# Editing a minibinder against a putative pre-16S rRNA nuclease

A phenylalanine sits beside an arginine on a loop of our target, a putative pre-16S rRNA nuclease. From there the site runs across a helix bearing valines and aspartates to a loop rich in nonpolar side chains.

Target sequence: MLERIIGLDVGDKWLGVALSDPMGIIARPLVVLERRDDFSDSETVIKLVNEYQAGKVVIGLPRLMSGHIGNQAEHVQHFASQVASLTDVPVLFQDERFSTADAQEIMKTNRKKKKAFFKQRDDAVAAAVILQDFLDQNRPAGGFS

The 79-residue starting binder, which meets the site with two helices: SEERKKKIIKDFIEEFETVKDNLYIIFDYQAKKIRERYKGKGDKEQLRKDLRDLKADEEEKFKQRVKNLYKSYGEALAQ

The two are predicted to dock like this:
């Protein structure tokens, strides 16, 4: 069965979206959407699921290695549950690479840079990285030849 | 049919270009995140090591993606 997969990077202001090829091998950036609220954003995700006939939605989960799985991860989980309530399509999490306390601290100090020059493109690329990691990890038998 | 096979080959070529583009997109994004981690800290040797490790990891994943692409599209052509 050939079906595309949607990847999401859920930010405070921006929702990054990525899409796989029909064989589930390659992720590419698709679009960046301005966040409104969880319900409206979830409806938009469902429209994308239907438009591309996606068989899965994969959402990046920003974990910290410390015991501080903080408010952002909880907000992402809440958004994911809202999406899951609106569709029968599986909604899955993918842990983000390079999530460390130092990376989180650097991003906090850069919050005054609110201009969205590269932010919109970066968010769609972030979604593609998340989705590509999911696709790479969930391939059966890739070790021979 | 020949039209089906031509479409599969066309799709393979397009997806192969995407695999090549993703090598640069993913590396550039991840390298930017690593450089931000070391901004203003002066640990240049650890930065260089992390970038080398990223490059090696992404090249290995690239090889696996290419292998998967050939396998999947090869199976489609055999039908």
């Amino acid at each position: 069965m050939l079906e595309r997969i949607i990847g999401l990077d859920v930010g405070d202001k921006w929702l990054g979206v990525a899409l796989s090829d029909p064989m589930g091998i390659i992720a590419r950036p698709l679009v960046v959407l301005e966040r409104r609220d969880d319900f409206s954003d979830s409806e938009t995700v469902i429209k994308l699921v239907n438009e591309y006939q996606a068989g899965k939605v994969v959402i990046g989960l920003p974990r910290l290695m410390s015991g501080h799985i903080g408010n952002q991860a909880e907000h992402v989980q809440h958004f994911a549950s809202q999406v899951a309530s609106l569709t029968d399509v599986p909604v899955l999490f993918q842990d983000e690479r390079f999530s460390t306390a130092d990376a989180q601290e650097i991003m906090k100090t850069n919050r005054k840079k609110k201009k969205a020059f590269f932010k919109q493109r970066d968010d769609a690329v972030a979604a593609a990285v998340i989705l590509q990691d999911f696709l790479d990890q969930n391939r059966p038998a890739g070790g021979f030849s | 049919s020949e039209e089906r096979k031509k479409k599969i080959i066309k799709d393979f070529i397009e997806e192969f270009e995407t695999v090549k583009d993703n090598l640069y997109i993913i590396f550039d994004y991840q390298a930017k995140k690593i450089r931000e981690r070391y901004k203003g800290k002066g640990d240049k040797e650890q930065l260089r090591k992390d970038l080398r490790d990223l490059k090696a990891d992404e090249e290995e994943k690239f090889k696996q993606r290419v292998k998967n692409l050939y396998k999947s599209y090869g199976e489609a052509l055999a039908q």

All structures and binding changes here are computed rather than measured. Each step edits the best binder so far, called the reference.

## K71→M

Binder K71, on helix 2, has no lasting contact with the target. Does K71→M leave binding increased, decreased or unchanged?

Essentially unchanged, the prediction says. Methionine finds no partner either, which probably explains the tie. The reference keeps K71.

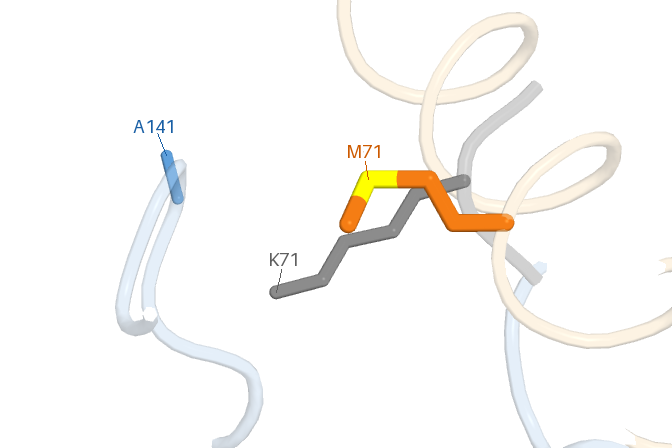
K71→M near target A141, with the old side chain gray, the new one orange and the target blue. Each close-up shows one of several predicted models, with close polar atoms joined by dashes; some don't hold up in repeat predictions, and the text doesn't count them.

## I26→F

Binder I26, on helix 1, rests against target V129 and Q132. Could I26→F weaken the interaction?

Unlikely; it is predicted to strengthen it greatly. The ring keeps both contacts and reaches target A128, plausibly covering more of this helix face. Nearby, binder Y29 trades target V129 for D122, binder Q30 hydrogen-bonds to target R97, and binder K61 pairs with target D133. F26 enters the reference.

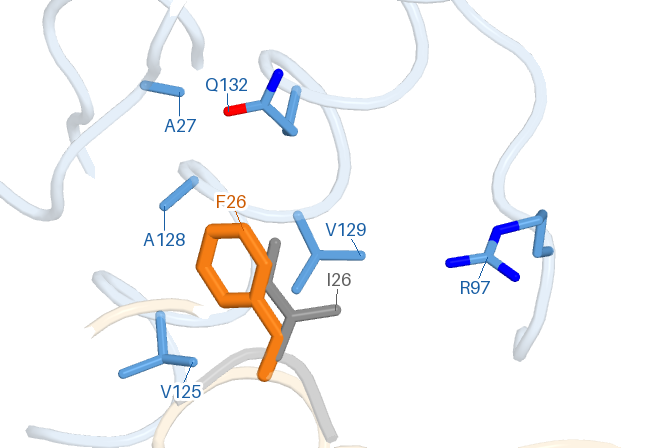
I26→F among target A27, R97, V125, A128, V129 and Q132.

## E15→D and Y29→F

On helix 1, binder E15 forms a salt bridge with target R28 beside the like-charged D21, while binder Y29 lies against target D122, V125 and A126. How would E15→D with Y29→F change the interaction?

They would be expected to weaken it. D15 keeps the same partners, but F29 loses target D122, as does binder K32. The missing hydroxyl may matter beside that aspartate, though the two edits cannot be judged separately. Neither is kept.

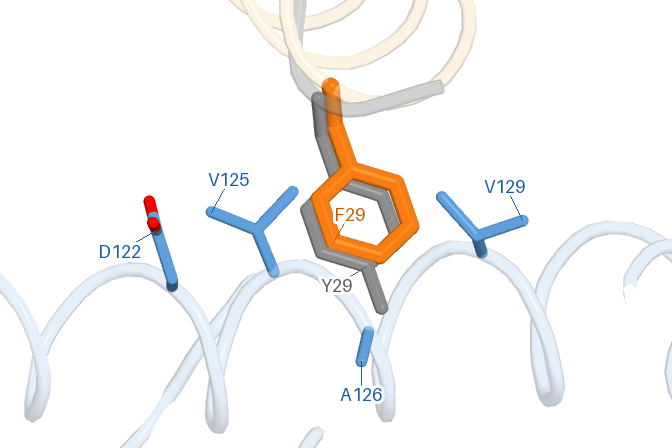
Y29→F with target D122, V125, A126 and V129.

## Y24→V and Y73→T

Binder Y24, on helix 1, has no steady partner. Binder Y73, on helix 2, hydrogen-bonds to target D21 and leans on target M23 and I25. Is the variant with Y24→V and Y73→T better, worse or the same?

Far worse in predicted binding, so the reference stands. Neither new residue holds a contact, binder K61 loses target D133, and binder L69 loses target I25. Threonine is probably too short to replace the ring, although Y24→V may contribute.

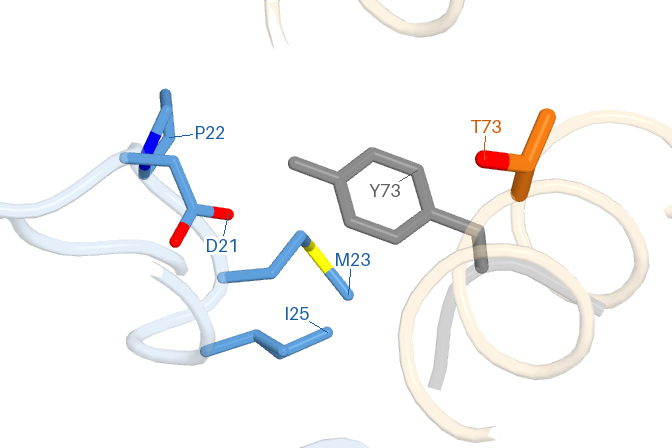
Y73→T with target D21, P22, M23 and I25.

## D57→E and E58→Y

Binder D57 and E58, on helix 2, both form salt bridges with target R97. Do D57→E and E58→Y raise binding, lower it or leave it alone?

They sharply lower predicted binding and are dropped. The variant cannot be placed reliably, so its contacts are unknown. Removing a negative charge beside the arginine is one plausible cause.

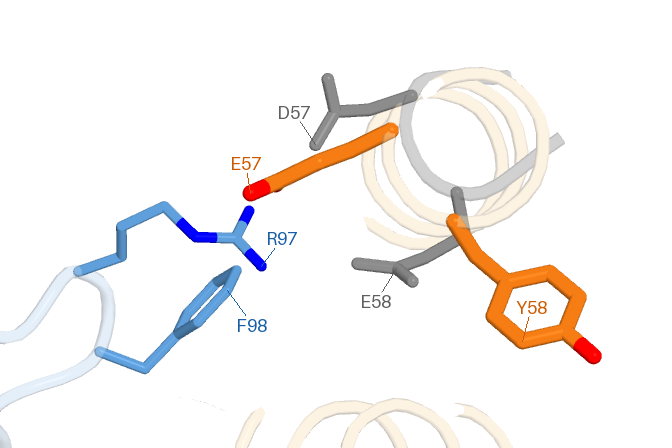
D57→E and E58→Y, laid onto the reference pose, with target R97 and F98.

## Q30→L and E75→S

Binder Q30, on helix 1, hydrogen-bonds to target R97 and touches target F98. Binder E75, on helix 2, makes no stable contact. Could Q30→L with E75→S weaken the interaction?

Probably not; the modelled interaction is stronger. L30 gives up the hydrogen bond but spans target F98 and V129, a nonpolar pair that should suit leucine. S75 stays unengaged, and binder N68 now meets target R139. Leucine seems the likelier contributor, but the edits come together and both carry forward.

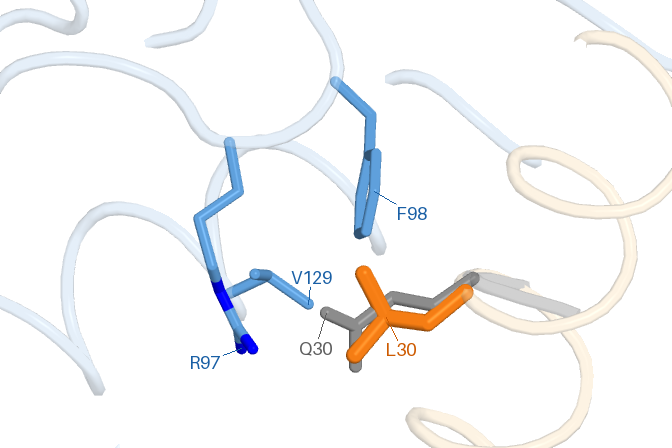
Q30→L with target R97, F98 and V129.

## T18→W

Binder T18, on helix 1, sits against target I26 and R28 and hydrogen-bonds to the latter. What would T18→W do to the interaction?

It is predicted to weaken it, so T18 stays. Tryptophan reaches target P29, and binder N68 gains target I25, but the bond to R28 disappears, as does the one from binder N22 to the backbone of target A27. The bulky ring may hold the helix off this strand.

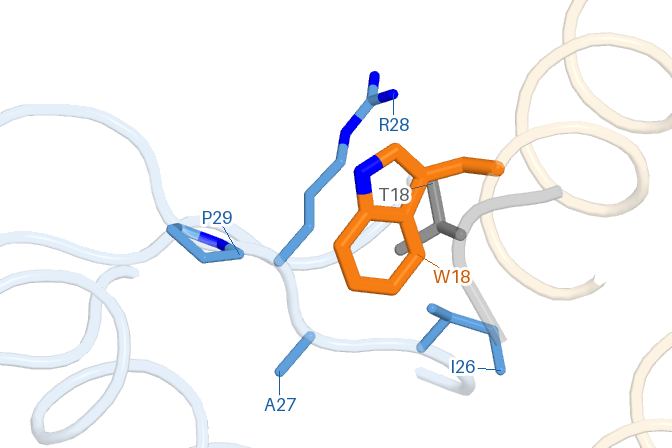
T18→W with target I26, A27, R28 and P29.

## Y73→E and A76→R

On helix 2, binder Y73 hydrogen-bonds to target D21 and contacts target M23, which binder A76 only grazes. Does the variant with Y73→E and A76→R bind better, worse or the same?

Far worse by prediction, with no trustworthy placement, and neither edit is kept. Glutamate would remove the ring and bring an acid toward target D21. Both replacements of Y73 fare badly, suggesting that it matters, though each has a companion edit.

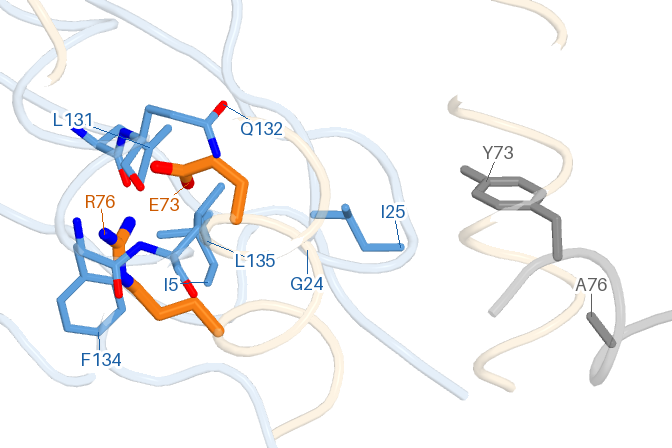
Y73→E and A76→R, laid onto the reference pose, with target I5, G24, I25, L131, Q132, F134 and L135.

## K32→R

Binder K32, on helix 1, just brushes target D122. Would you class binding after K32→R as increased, decreased or unchanged?

About unchanged, as computed. Arginine forms a salt bridge with D122 but also approaches the positive target R121, so attraction and repulsion may cancel. K32 remains.

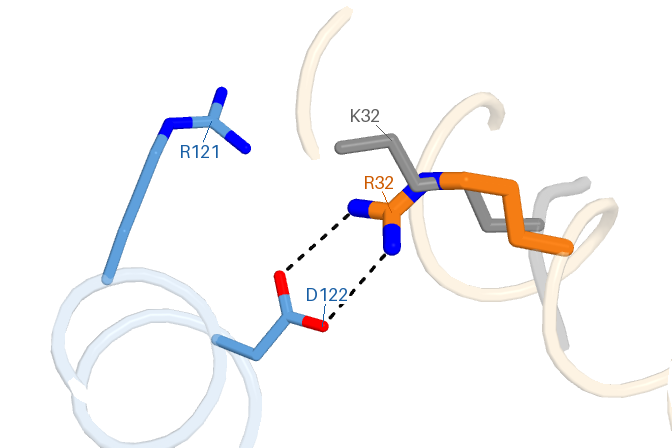
K32→R with target R121 and D122.

## L30→F and K61→D

Binder L30 nestles against target F98 and V129, while binder K61, on helix 2, lies near the like-charged target R97. Might L30→F with K61→D weaken the interaction?

Yes, and the predicted loss is large. F30 adds contact with target R97 and binder S72 meets target I25, while D61 hardly reaches the arginine. These contacts do not explain the drop. Both edits are discarded.

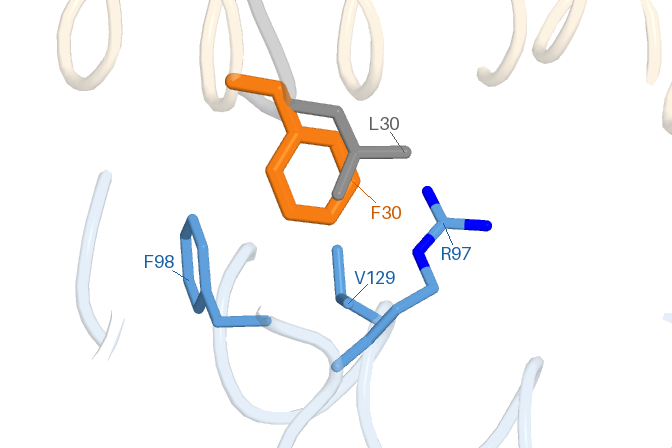
L30→F with target R97, F98 and V129.

## N68→F

Binder N68, on helix 2, touches target R139. How would N68→F change the interaction?

Hardly at all, in the prediction. The ring keeps R139 and adds target I25, but binder L69 loses target I26, perhaps offsetting the gain. The reference is unchanged.

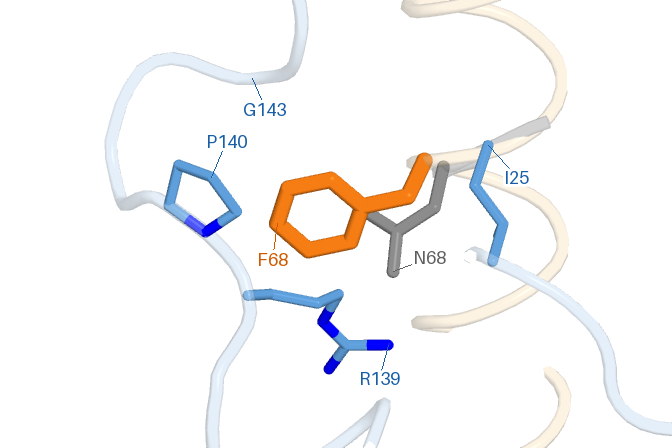
N68→F with target I25, R139, P140 and G143.

## N68→D

Binder N68 offers a neutral amide to target R139. Is the N68→D variant better than the reference, worse or the same?

About the same in predicted binding, so N68 stays. Aspartate forms a salt bridge with R139, and binder K71 hydrogen-bonds to the backbone of target G142. Such polar pairs may barely repay the cost of shedding water.

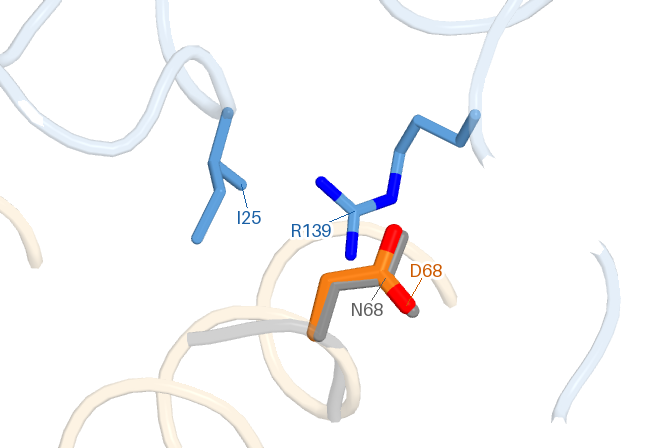
N68→D with target I25 and R139.

## R65→E

Binder R65, on helix 2, lies along target I26 and Q132 and forms a salt bridge with target D136. Does binding rise, fall or hold with R65→E?

Predicted binding falls steeply, and no dependable bound arrangement emerges. Reversing the charge probably turns attraction to D136 into repulsion, and the shorter side chain may also cost packing. R65 is retained.

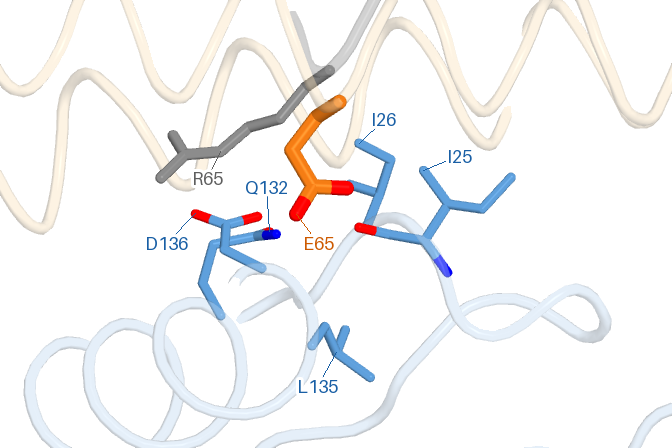
R65→E, laid onto the reference pose, with target I25, I26, Q132, L135 and D136.

## K39→W and L69→F

Binder K39, in a loop, has no regular partner, while binder L69, on helix 2, presses on target I25 and I26. Could K39→W with L69→F weaken the interaction?

Yes, it is expected to weaken greatly, and neither edit is kept. W39 reaches target F117, but F69 loses target I25. Binder E15 moves from target D21 toward R4, and binder T18 loses its hydrogen bond to target R28. Added bulk may disturb the fit, though either edit could be responsible.

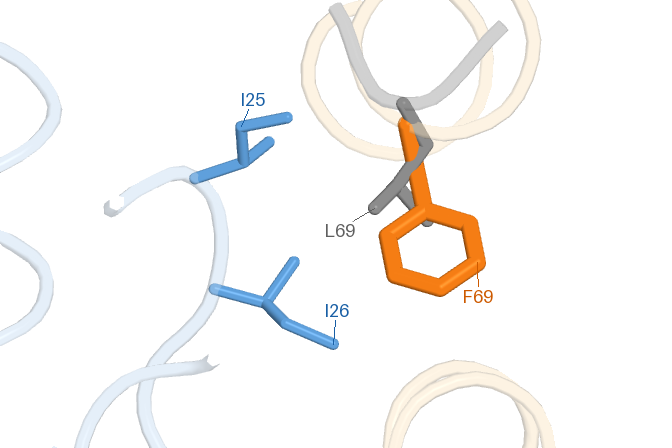
L69→F with target I25 and I26.

## E15→A and F27→T

On helix 1, binder E15 pairs with target R28 but sits close to the acidic D21, and binder F27 has no persistent target contact. How would E15→A with F27→T affect the interaction?

They are predicted to strengthen it, and both join the reference. A15 still touches target D21, T27 makes no steady contact, and binder D11 gains target P22. Relief of charge repulsion, which the earlier D15 retains, may outweigh losing both the salt bridge and binder T18's hydrogen bond to R28. A contribution from F27→T cannot be excluded.

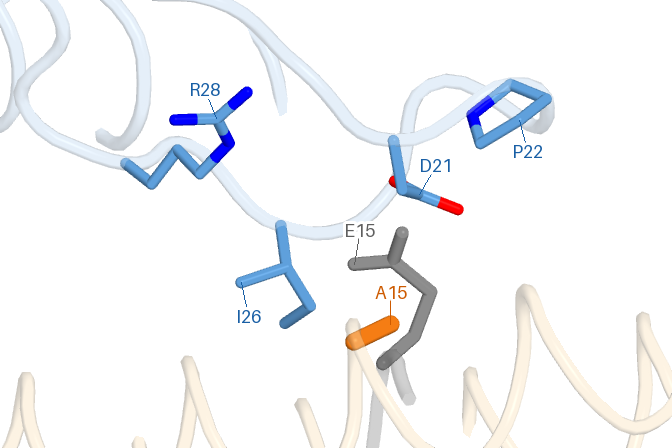
E15→A with target D21, P22, I26 and R28.

## N68→S and K71→Q

On helix 2, binder N68 now only skims target I25 and R139, while binder K71 rests on target F144. Is the variant with N68→S and K71→Q better, worse or the same?

Much the same in modelled binding, so neither edit is adopted. S68 hydrogen-bonds to target R139, Q71 leaves F144 and grazes target G143, and the binder shifts position. With phenylalanine, aspartate and serine all tolerated, position 68 appears to contribute little.

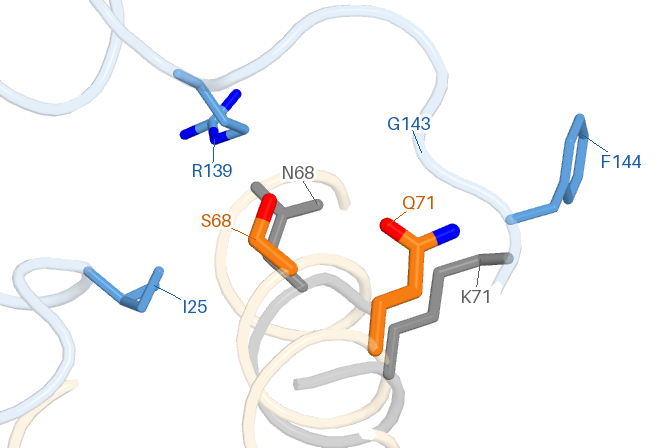
N68→S and K71→Q with target I25, R139, G143 and F144.

## What this target wants from a binder

The best design overall carries I26→F, Q30→L, E75→S, E15→A and F27→T. Its predicted binding is far better than the start's, and its interface is modelled with confidence.

Final sequence: SEERKKKIIKDFIEAFETVKDNLYIFTDYLAKKIRERYKGKGDKEQLRKDLRDLKADEEEKFKQRVKNLYKSYGSALAQ

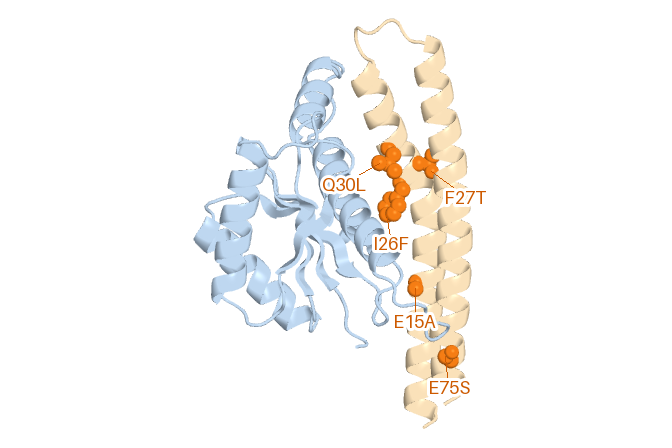
The final complex, with the target pale blue, the binder pale orange and side chains that differ from the start as orange spheres.

On binder helix 1, the predictions favor a largely nonpolar face. The clearest case is phenylalanine at 26, against target A128, V129 and Q132. Paired edits also point to tyrosine at 29 near target D122, leucine at 30 on target F98, and a small neutral residue at 15 beside target D21.

On binder helix 2, they favor arginine at 65 opposite target D136. Less directly, they support an acid at 58 for target R97, leucine at 69 on target I25 and I26, and tyrosine at 73 against target D21 and M23.

Extra contacts from binder positions 32 and 68 bring no clear predicted gain. The predictions argue against an acid at 65 and tryptophan at 18 and, more tentatively, against enlarging the leucines at 30 and 69 or removing the ring at 73.